# Editing a nanobody against a Cardiobacterium endonuclease domain

An arginine projects from a strand of our target, an endonuclease domain-containing protein from Cardiobacterium. In the starting complex it meets a nanobody through a salt bridge, a hydrogen bond and packing against an aromatic ring. All structures and binding effects here are computed, and none has been measured.

Target sequence: MRTRRNEKLQDYAQTLRHNMTDTERCLWQKIRGGQRGNIKFRRQYVIGNYIADFAAPEIHLIIELDGGQHAERQFYDQQRSLFLQSQGYRVLRFWNHDVLQRTDAVLAEILKYCAI

Starting nanobody: QVQLVESGGGLAKPGGSLRLSCVATGTIIRNYFLGWYRQAPGKDRELVAEINNNRKPRYADSVKGRFTISRDDAKNAVYLQMSDLKSEDTAVYYCNIQPGTITFGSRGKGNYWGQGTRVTVSS

The predicted pose of the binder on its target:
């Protein structure tokens, strides 16, 4: 059952990779291909029971995009964040409007965590 | 109000050891990433070591194998064991706690710094 559930999650992640939002497209075009510090980012990255919007596993960094969801997501977001952190990941969250309207500032924030 | 209080700095000889301690009050550190940074005169503050809430550490290359970061969530504390000290380790060392999840535009909410403790390594 766990193996079959993971296969379904991988299938769903593949579907999400084919259906990029405008915000995902905007950010992906700026971080793909190692163009930010030679760091390899992946989209719709499966980890445990979750799919992260973007991940750089080499540096344990996850990027999450948010469309302004509300209180119902706070419990899910808390549990998601605790799990991701328990796996050693730092999670950066950006509002969609910031990615689209303040793209250079978003990229500068991401770059802060690409070096050590 | 959140406060971080460092201790354990001082003078050491090359090859010596020091143990830095940082105790947090006003918050519970369990879900924070904990770090030690340092700033030498005329240089920018740099990350020395960080430990996440799953106890996974990471280190600057210049201190790997010599320094060990640890955390004690029950005592609300983070430590830096420094061994094989070198003159280039001379700096003010700062304790830091940060949320493992950072929301852009939150202006460092949940990001706290100590006052610093001086470490001097000289013959």
């Amino acid at each position: 059952m766990r193996t079959r559930r993971n296969e379904k999650l991988q299938d769903y992640a593949q579907t999400l990779r084919h259906n990029m939002t405008d915000t995902e497209r905007c950010l992906w075009q700026k971080i793909r291909g190692g163009q930010r510090g030679n760091i390899k980012f992946r989209r719709q990255y499966v980890i445990g029971n979750y799919i992260a919007d973007f991940a750089a596993p080499e540096i344990h960094l996850i990027i999450e995009l948010d469309g302004g969801q509300h209180a119902e997501r706070q419990f899910y977001d808390q549990q998601r964040s605790l799990f991701l952190q328990s796996q050693g990941y730092r999670v950066l969250r950006f509002w969609n409007h910031d990615v689209l309207q303040r793209t250079d500032a978003v990229l500068a924030e991401i770059l802060k965590y690409c070096a050590i | 109000q959140v406060q971080l209080v460092e201790s354990g700095g001082g003078l050491a000889k090359p090859g010596g050891s020091l143990r830095l301690s940082c105790v947090a009050t006003g918050t519970i550190i369990r879900n924070y990433f904990l770090g030690w940074y340092r700033q030498a005169p005329g240089k920018d503050r740099e990350l020395v070591a960080e430990i996440n809430n799953n106890r996974k550490p990471r280190y600057a290359d210049s201190v790997k194998g010599r320094f060990t970061i640890s955390r004690d969530d029950a005592k609300n504390a983070v430590y830096l064991q420094m061994s094989d000290l070198k003159s280039e380790d001379t700096a003010v060392y700062y304790c830091n706690i940060q949320p493992g999840t950072i929301t852009f535009g939150s202006r460092g909410k949940g990001n706290y710094w100590g006052q610093g403790t001086r470490v001097t390594v000289s013959s």

Numbering runs sequentially along each chain, without an antibody scheme. The arginine is target R90, and its partners are binder E50, Q98 and F33. The binder's CDR3 loop lies along the same strand, pairing its backbone with target V91 and R93. Every edit is made in the binder, on the best design so far.

## F104→P

F104 in CDR3 forms a backbone hydrogen bond with target R93 and packs against target F94, D98, R102, A105, V106 and E109. In brief, the prediction is far worse. No reliable complex emerges. Proline lacks both the aromatic ring and a backbone NH, and either loss could matter here.

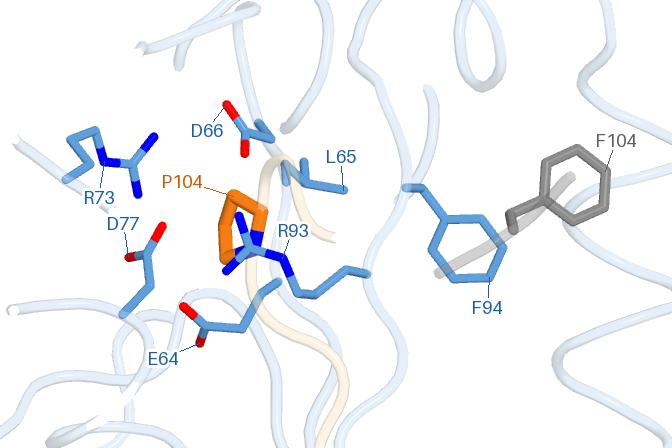
F104→P laid onto the earlier design's pose near target R93 and F94, with the old side chain gray, the new one orange and target residues blue. Each close-up shows one of several predicted models, with close polar atoms joined by dashes; the text follows the consensus of the predictions, so the two can differ.

## F33→Q

F33 in CDR1 rests against target Q85 and R90. Set against the starting design, this variant has far inferior predicted binding. Its placement is uncertain, but a flexible amide probably replaces a flat packing surface poorly.

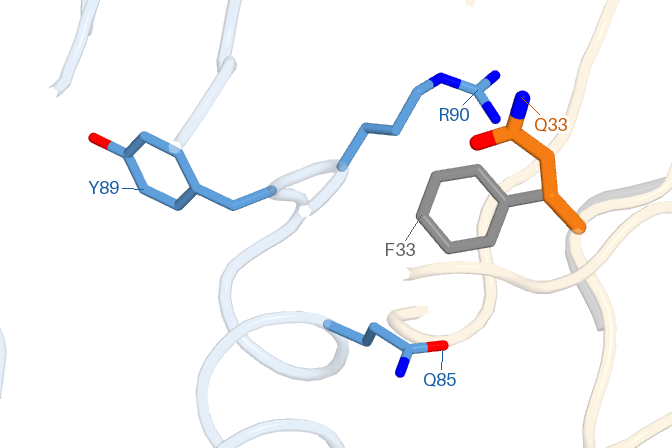
F33→Q laid onto the earlier pose, with target Q85, Y89 and R90.

## F104→K

This edit replaces the ring lying between target F94, V106 and E109. With lysine, computed binding comes out far weaker, with no dependable arrangement of the chains. Acidic target residues are nearby, yet a positive charge apparently cannot make up for the ring.

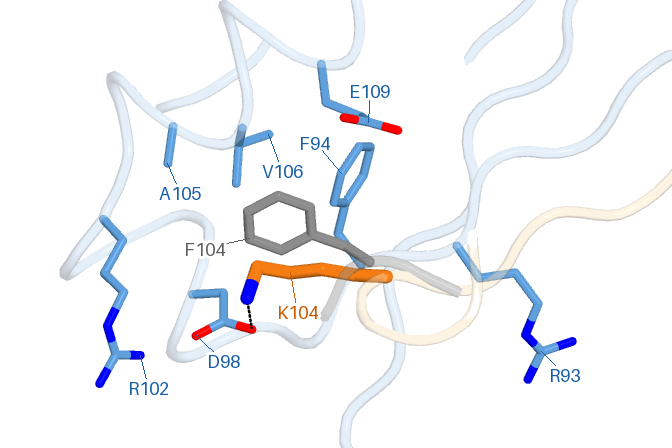
F104→K among target F94, D98, V106 and E109.

## N52→D, T101→P and T103→W

T101 hydrogen-bonds to target Q85 and packs against V91 and R93. Binder N52, in CDR2, grazes target Q85 and G88, while T103 grazes target R93 and W95. So, variant versus starting design: the variant is predicted to bind far more weakly. It finds no clear position. Proline may disturb the strand pairing, but the edits cannot be separated.

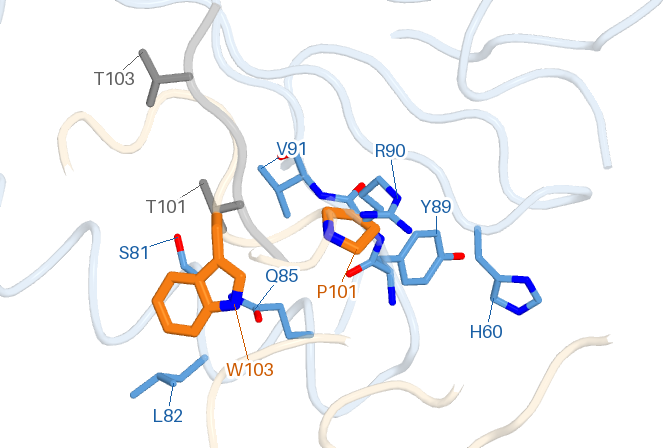
T103→W and T101→P laid onto the earlier pose, with target Q85, R90 and V91.

## T101→I, I102→Q and T103→V

Between the two threonines, I102 pairs its backbone with target V91 and R93 and packs against target L92 and Y113. The computed verdict is much worse, and the complex is unresolved. A polar side chain on that hydrophobic patch is one possible cause.

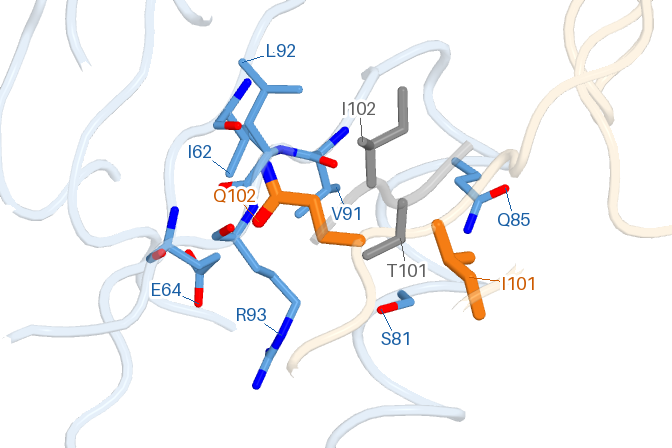
I102→Q and T101→I laid onto the earlier pose, with target V91, L92 and R93.

## T101→L, I102→Y and T103→I

The same stretch along target V91 to R93 now receives larger side chains. Compared with the starting design, modelled binding is far inferior. There are no trustworthy contacts to inspect. Tyrosine may be too bulky, although either neighboring edit could contribute.

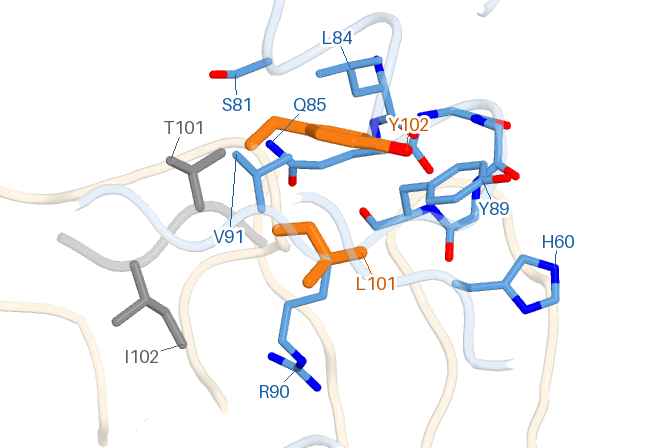
I102→Y and T101→L laid onto the earlier pose, with target Q85, R90 and V91.

## N53→S

N53 in CDR2 only brushes target Q85 and S86. With serine, predicted binding comes out stronger, and this becomes the best design so far. S53 hydrogen-bonds to the backbone of target Q85. Carbonyls near the end of a helix often lack partners, and the short hydroxyl side chain seems well placed to reach one.

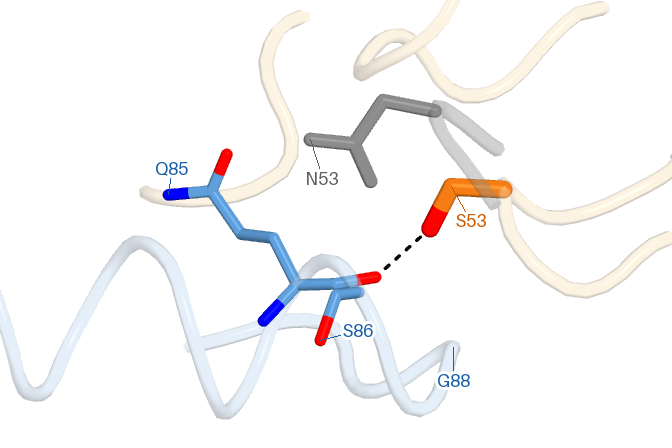
N53→S beside target Q85, S86 and G88.

## G100→F

G100 in CDR3 pairs with target V91 through its backbone. Variant versus best design so far: they are expected to bind about equally, so glycine stays. F100 keeps the pairing and packs against target S81 and Q85. Binder N31 gains packing and a hydrogen bond with Q85, while T101 loses its bond there. These changes may cancel.

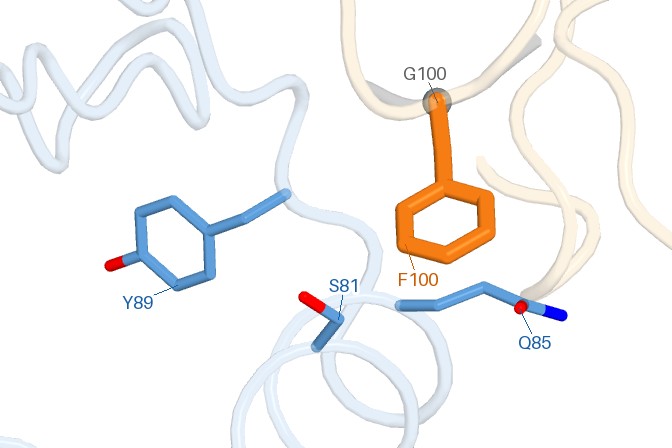
G100→F beside target S81, Q85 and Y89.

## R58→L

R58 in CDR2 packs against target I116 and sits close to the like charge of target R90. In a word, the prediction is worse. Leucine keeps the I116 contact and removes the apparent repulsion, so the contacts do not explain the loss. Arginine stays.

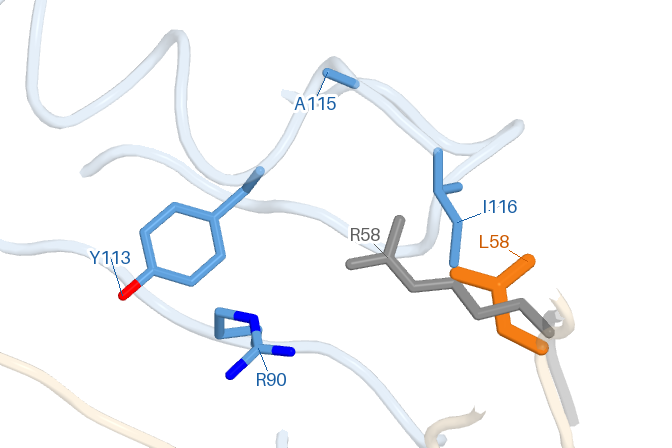
R58→L near target R90, Y113 and I116.

## F104→R

We return to the ring that spans target F94 and the helix carrying E109. Set against the best design so far, the arginine variant is far poorer in predicted binding and has no settled placement. As with lysine, a long, charged side chain seems ill suited to this partly nonpolar surface.

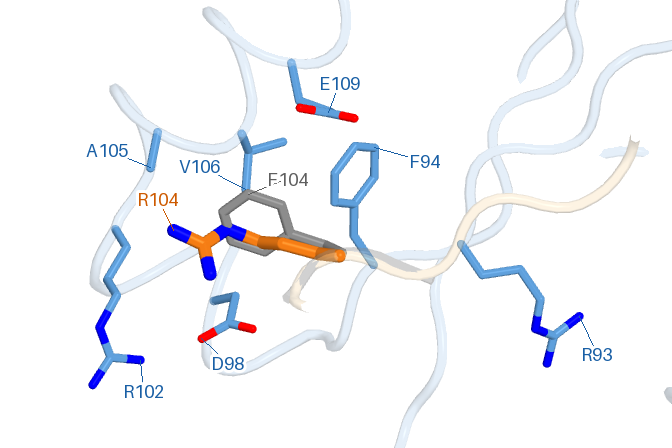
F104→R among target F94, R102, V106 and E109.

## F33→T

In the current design, F33 lies against target Y89 and R90. With threonine, modelled binding comes out far weaker, and the binder cannot be placed reliably. The glutamine and threonine results together suggest that this position needs a broad, nonpolar face.

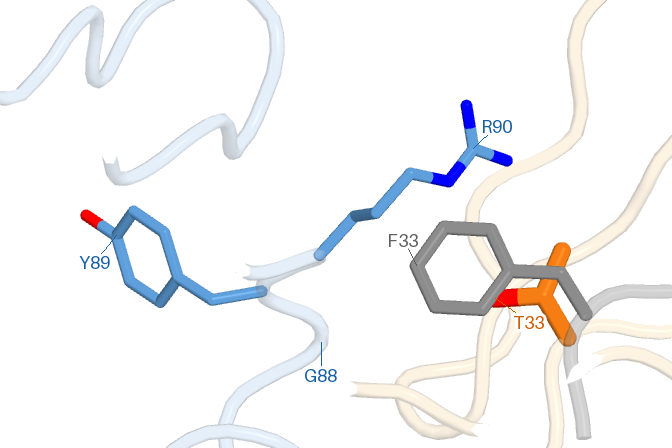
F33→T beside target G88, Y89 and R90.

## G100→T

G100 offers only its backbone bond to target V91. So, threonine versus glycine: the variant is predicted to bind more tightly, and T100 is carried forward with S53. It keeps the backbone bond and packs against target Q85. Binder N31 again takes over from T101 in bonding to Q85, but that also happens with phenylalanine and cannot alone explain the gain. A small polar side chain may simply fit better beside Q85.

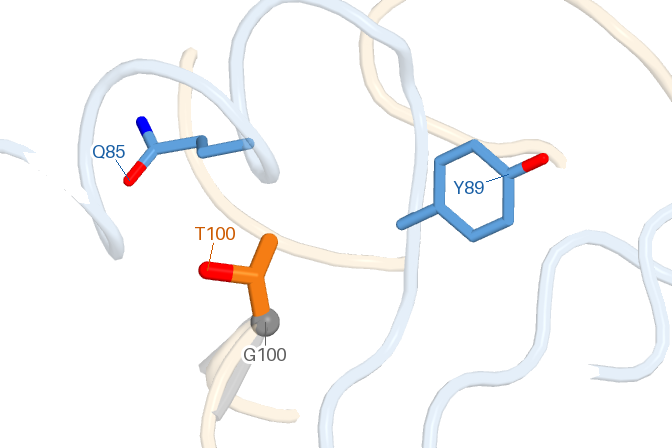
G100→T beside target Q85 and Y89.

## T101→I

T101, now without its hydrogen bond, packs against target V91 and R93. One word sums up the prediction: neutral. I101 touches target S81 and R93, and binder I102 gains contact with target R90. This looks like an even trade of packing, and the edit is not kept.

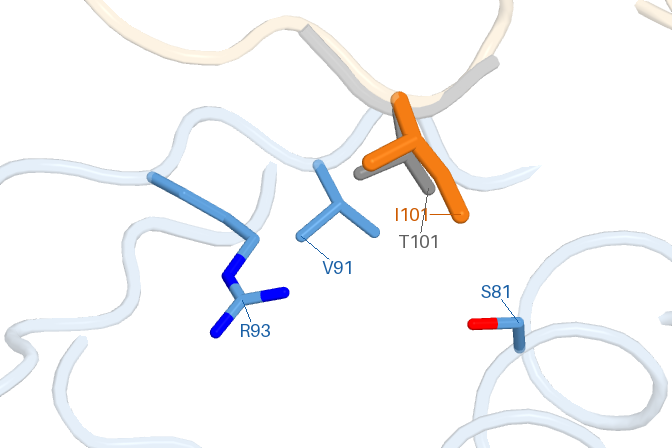
T101→I with target S81, V91 and R93.

## Q98→S, T101→I and F104→P

In CDR3, Q98 hydrogen-bonds to target R90, T101 rests on target V91 and R93, and F104 bonds to the R93 backbone while covering target F94 and the adjacent helix. Against the best design so far, this variant has superior predicted binding, and all three edits are carried forward.

S98 keeps the bond to R90, I101 packs against target S81, Q85 and V91, and P104 sits on target R93, F94 and W95 without the backbone bond. Target R90 gains a hydrogen bond from the binder's P99 backbone and packing from I102, and binder R58 no longer crowds its charge. Binder F33 adds contact with target G88, while N31 loses its bond to target Q85.

Notice that F104→P alone is predicted to be very harmful in the starting design, and T101→I alone is neutral. Perhaps the shorter S98, or the earlier S53 and T100, lets the loop settle in a way that suits proline. No single edit can take the credit.

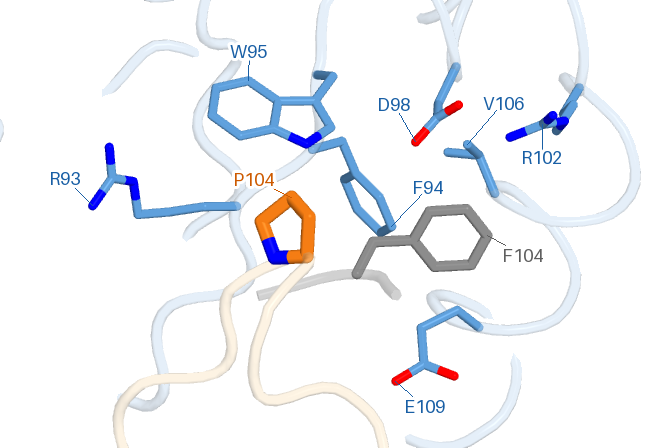
F104→P with target R93, F94, W95 and E109.

## S53→K

S53 hydrogen-bonds to the backbone of target Q85. With lysine, computed binding comes out about equal, so serine stays. K53 packs against Q85 instead, and binder N54 loses packing with target Q87 and G88. New contacts, from binder F33 to target H60 and from framework L47 to target A115, may compensate.

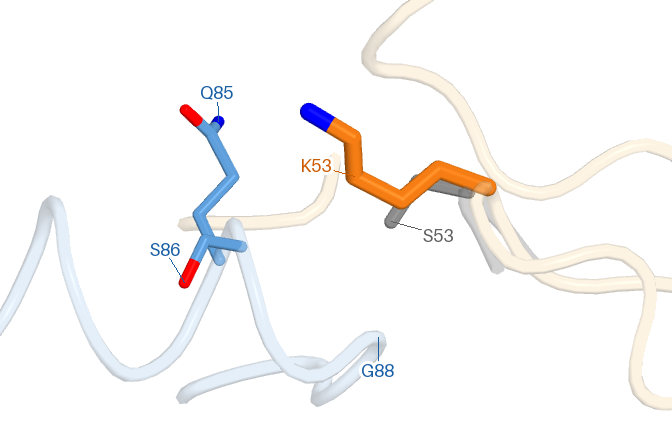
S53→K beside target Q85, S86 and G88.

## I102→M

I102 packs against target R90, L92 and Y113 while pairing with the strand. Methionine versus isoleucine: the variant is expected to bind far more weakly. M102 keeps the backbone bonds but packs only against L92. Binder P104 gains contact with target E109, but P99 and T100 lose their hydrogen bonds to target R90 and Q85, and N54 loses packing with target G88. Isoleucine's compact, branched shape probably seats the whole loop.

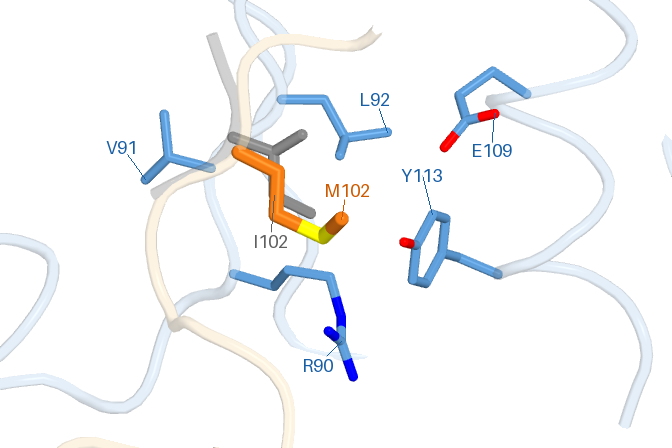
I102→M among target R90, L92 and Y113.

## Y59→F, S98→N and P104→G

Y59 in CDR2 skims target I116, S98 bonds to target R90, and P104 rests on target R93, F94 and W95. Put briefly, the prediction is far worse, with no credible complex. Glycine may loosen the loop, or asparagine may fit poorly beside R90, but neither effect is isolated.

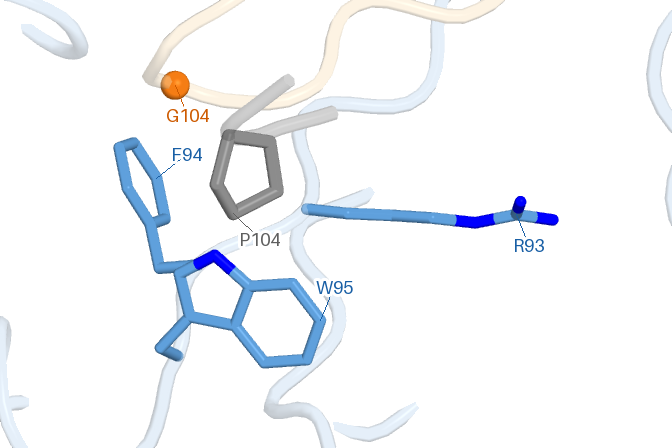
P104→G beside target R93, F94 and W95.

## F33→M, S53→N and I101→K

F33 covers target G88, Y89 and R90, S53 bonds to the target's Q85 backbone, and I101 packs against target S81, Q85 and V91. Beside the best design so far, this variant is far inferior in modelled binding, and its position is undetermined. Losing the ring fits the earlier F33 results, though reverting S53 and adding a charge at 101 may also cost something.

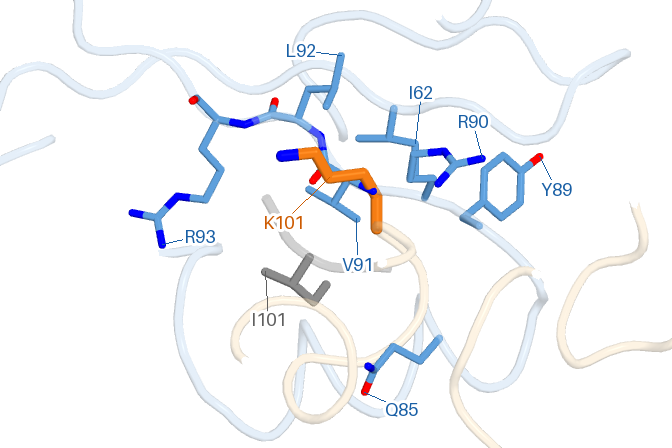
I101→K laid onto the earlier pose, with target Q85, V91 and R93.

## The best design overall

The best design carries N53→S, Q98→S, G100→T, T101→I and F104→P. It is predicted to bind far better than the start, and its interface is modelled with confidence.

Final nanobody: QVQLVESGGGLAKPGGSLRLSCVATGTIIRNYFLGWYRQAPGKDRELVAEINSNRKPRYADSVKGRFTISRDDAKNAVYLQMSDLKSEDTAVYYCNISPTIITPGSRGKGNYWGQGTRVTVSS

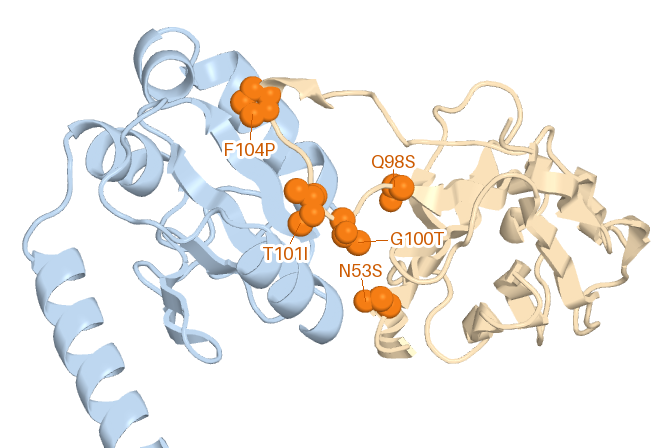
The whole final complex, with the target pale blue, the binder pale orange and side chains that differ from the start as orange spheres.

## What this target wants from a binder

The predictions favor a CDR3 that pairs its backbone with target V91 and R93, with a branched, hydrophobic I102 against target L92 and Y113. They favor surrounding target R90 with an aromatic F33 and hydrogen bonds from S98 and the P99 backbone. The modelled interface also includes salt bridges from binder E50 to R90 and from binder R107 to target E109, though no edit tests either.

Around target Q85, small hydroxyl side chains at binder positions 53 and 100 are favored, with lysine also tolerated at 53 and either threonine or isoleucine at 101. Position 58 does better with arginine than leucine. Position 104 appears to need a nonpolar ring against target F94: phenylalanine in the starting loop, or proline in the company of the other retained edits.

The predictions argue against polar replacements for F33, methionine at 102 and positive charge at 104. They also warn against assuming that an edit behaves the same way once its neighbors have changed.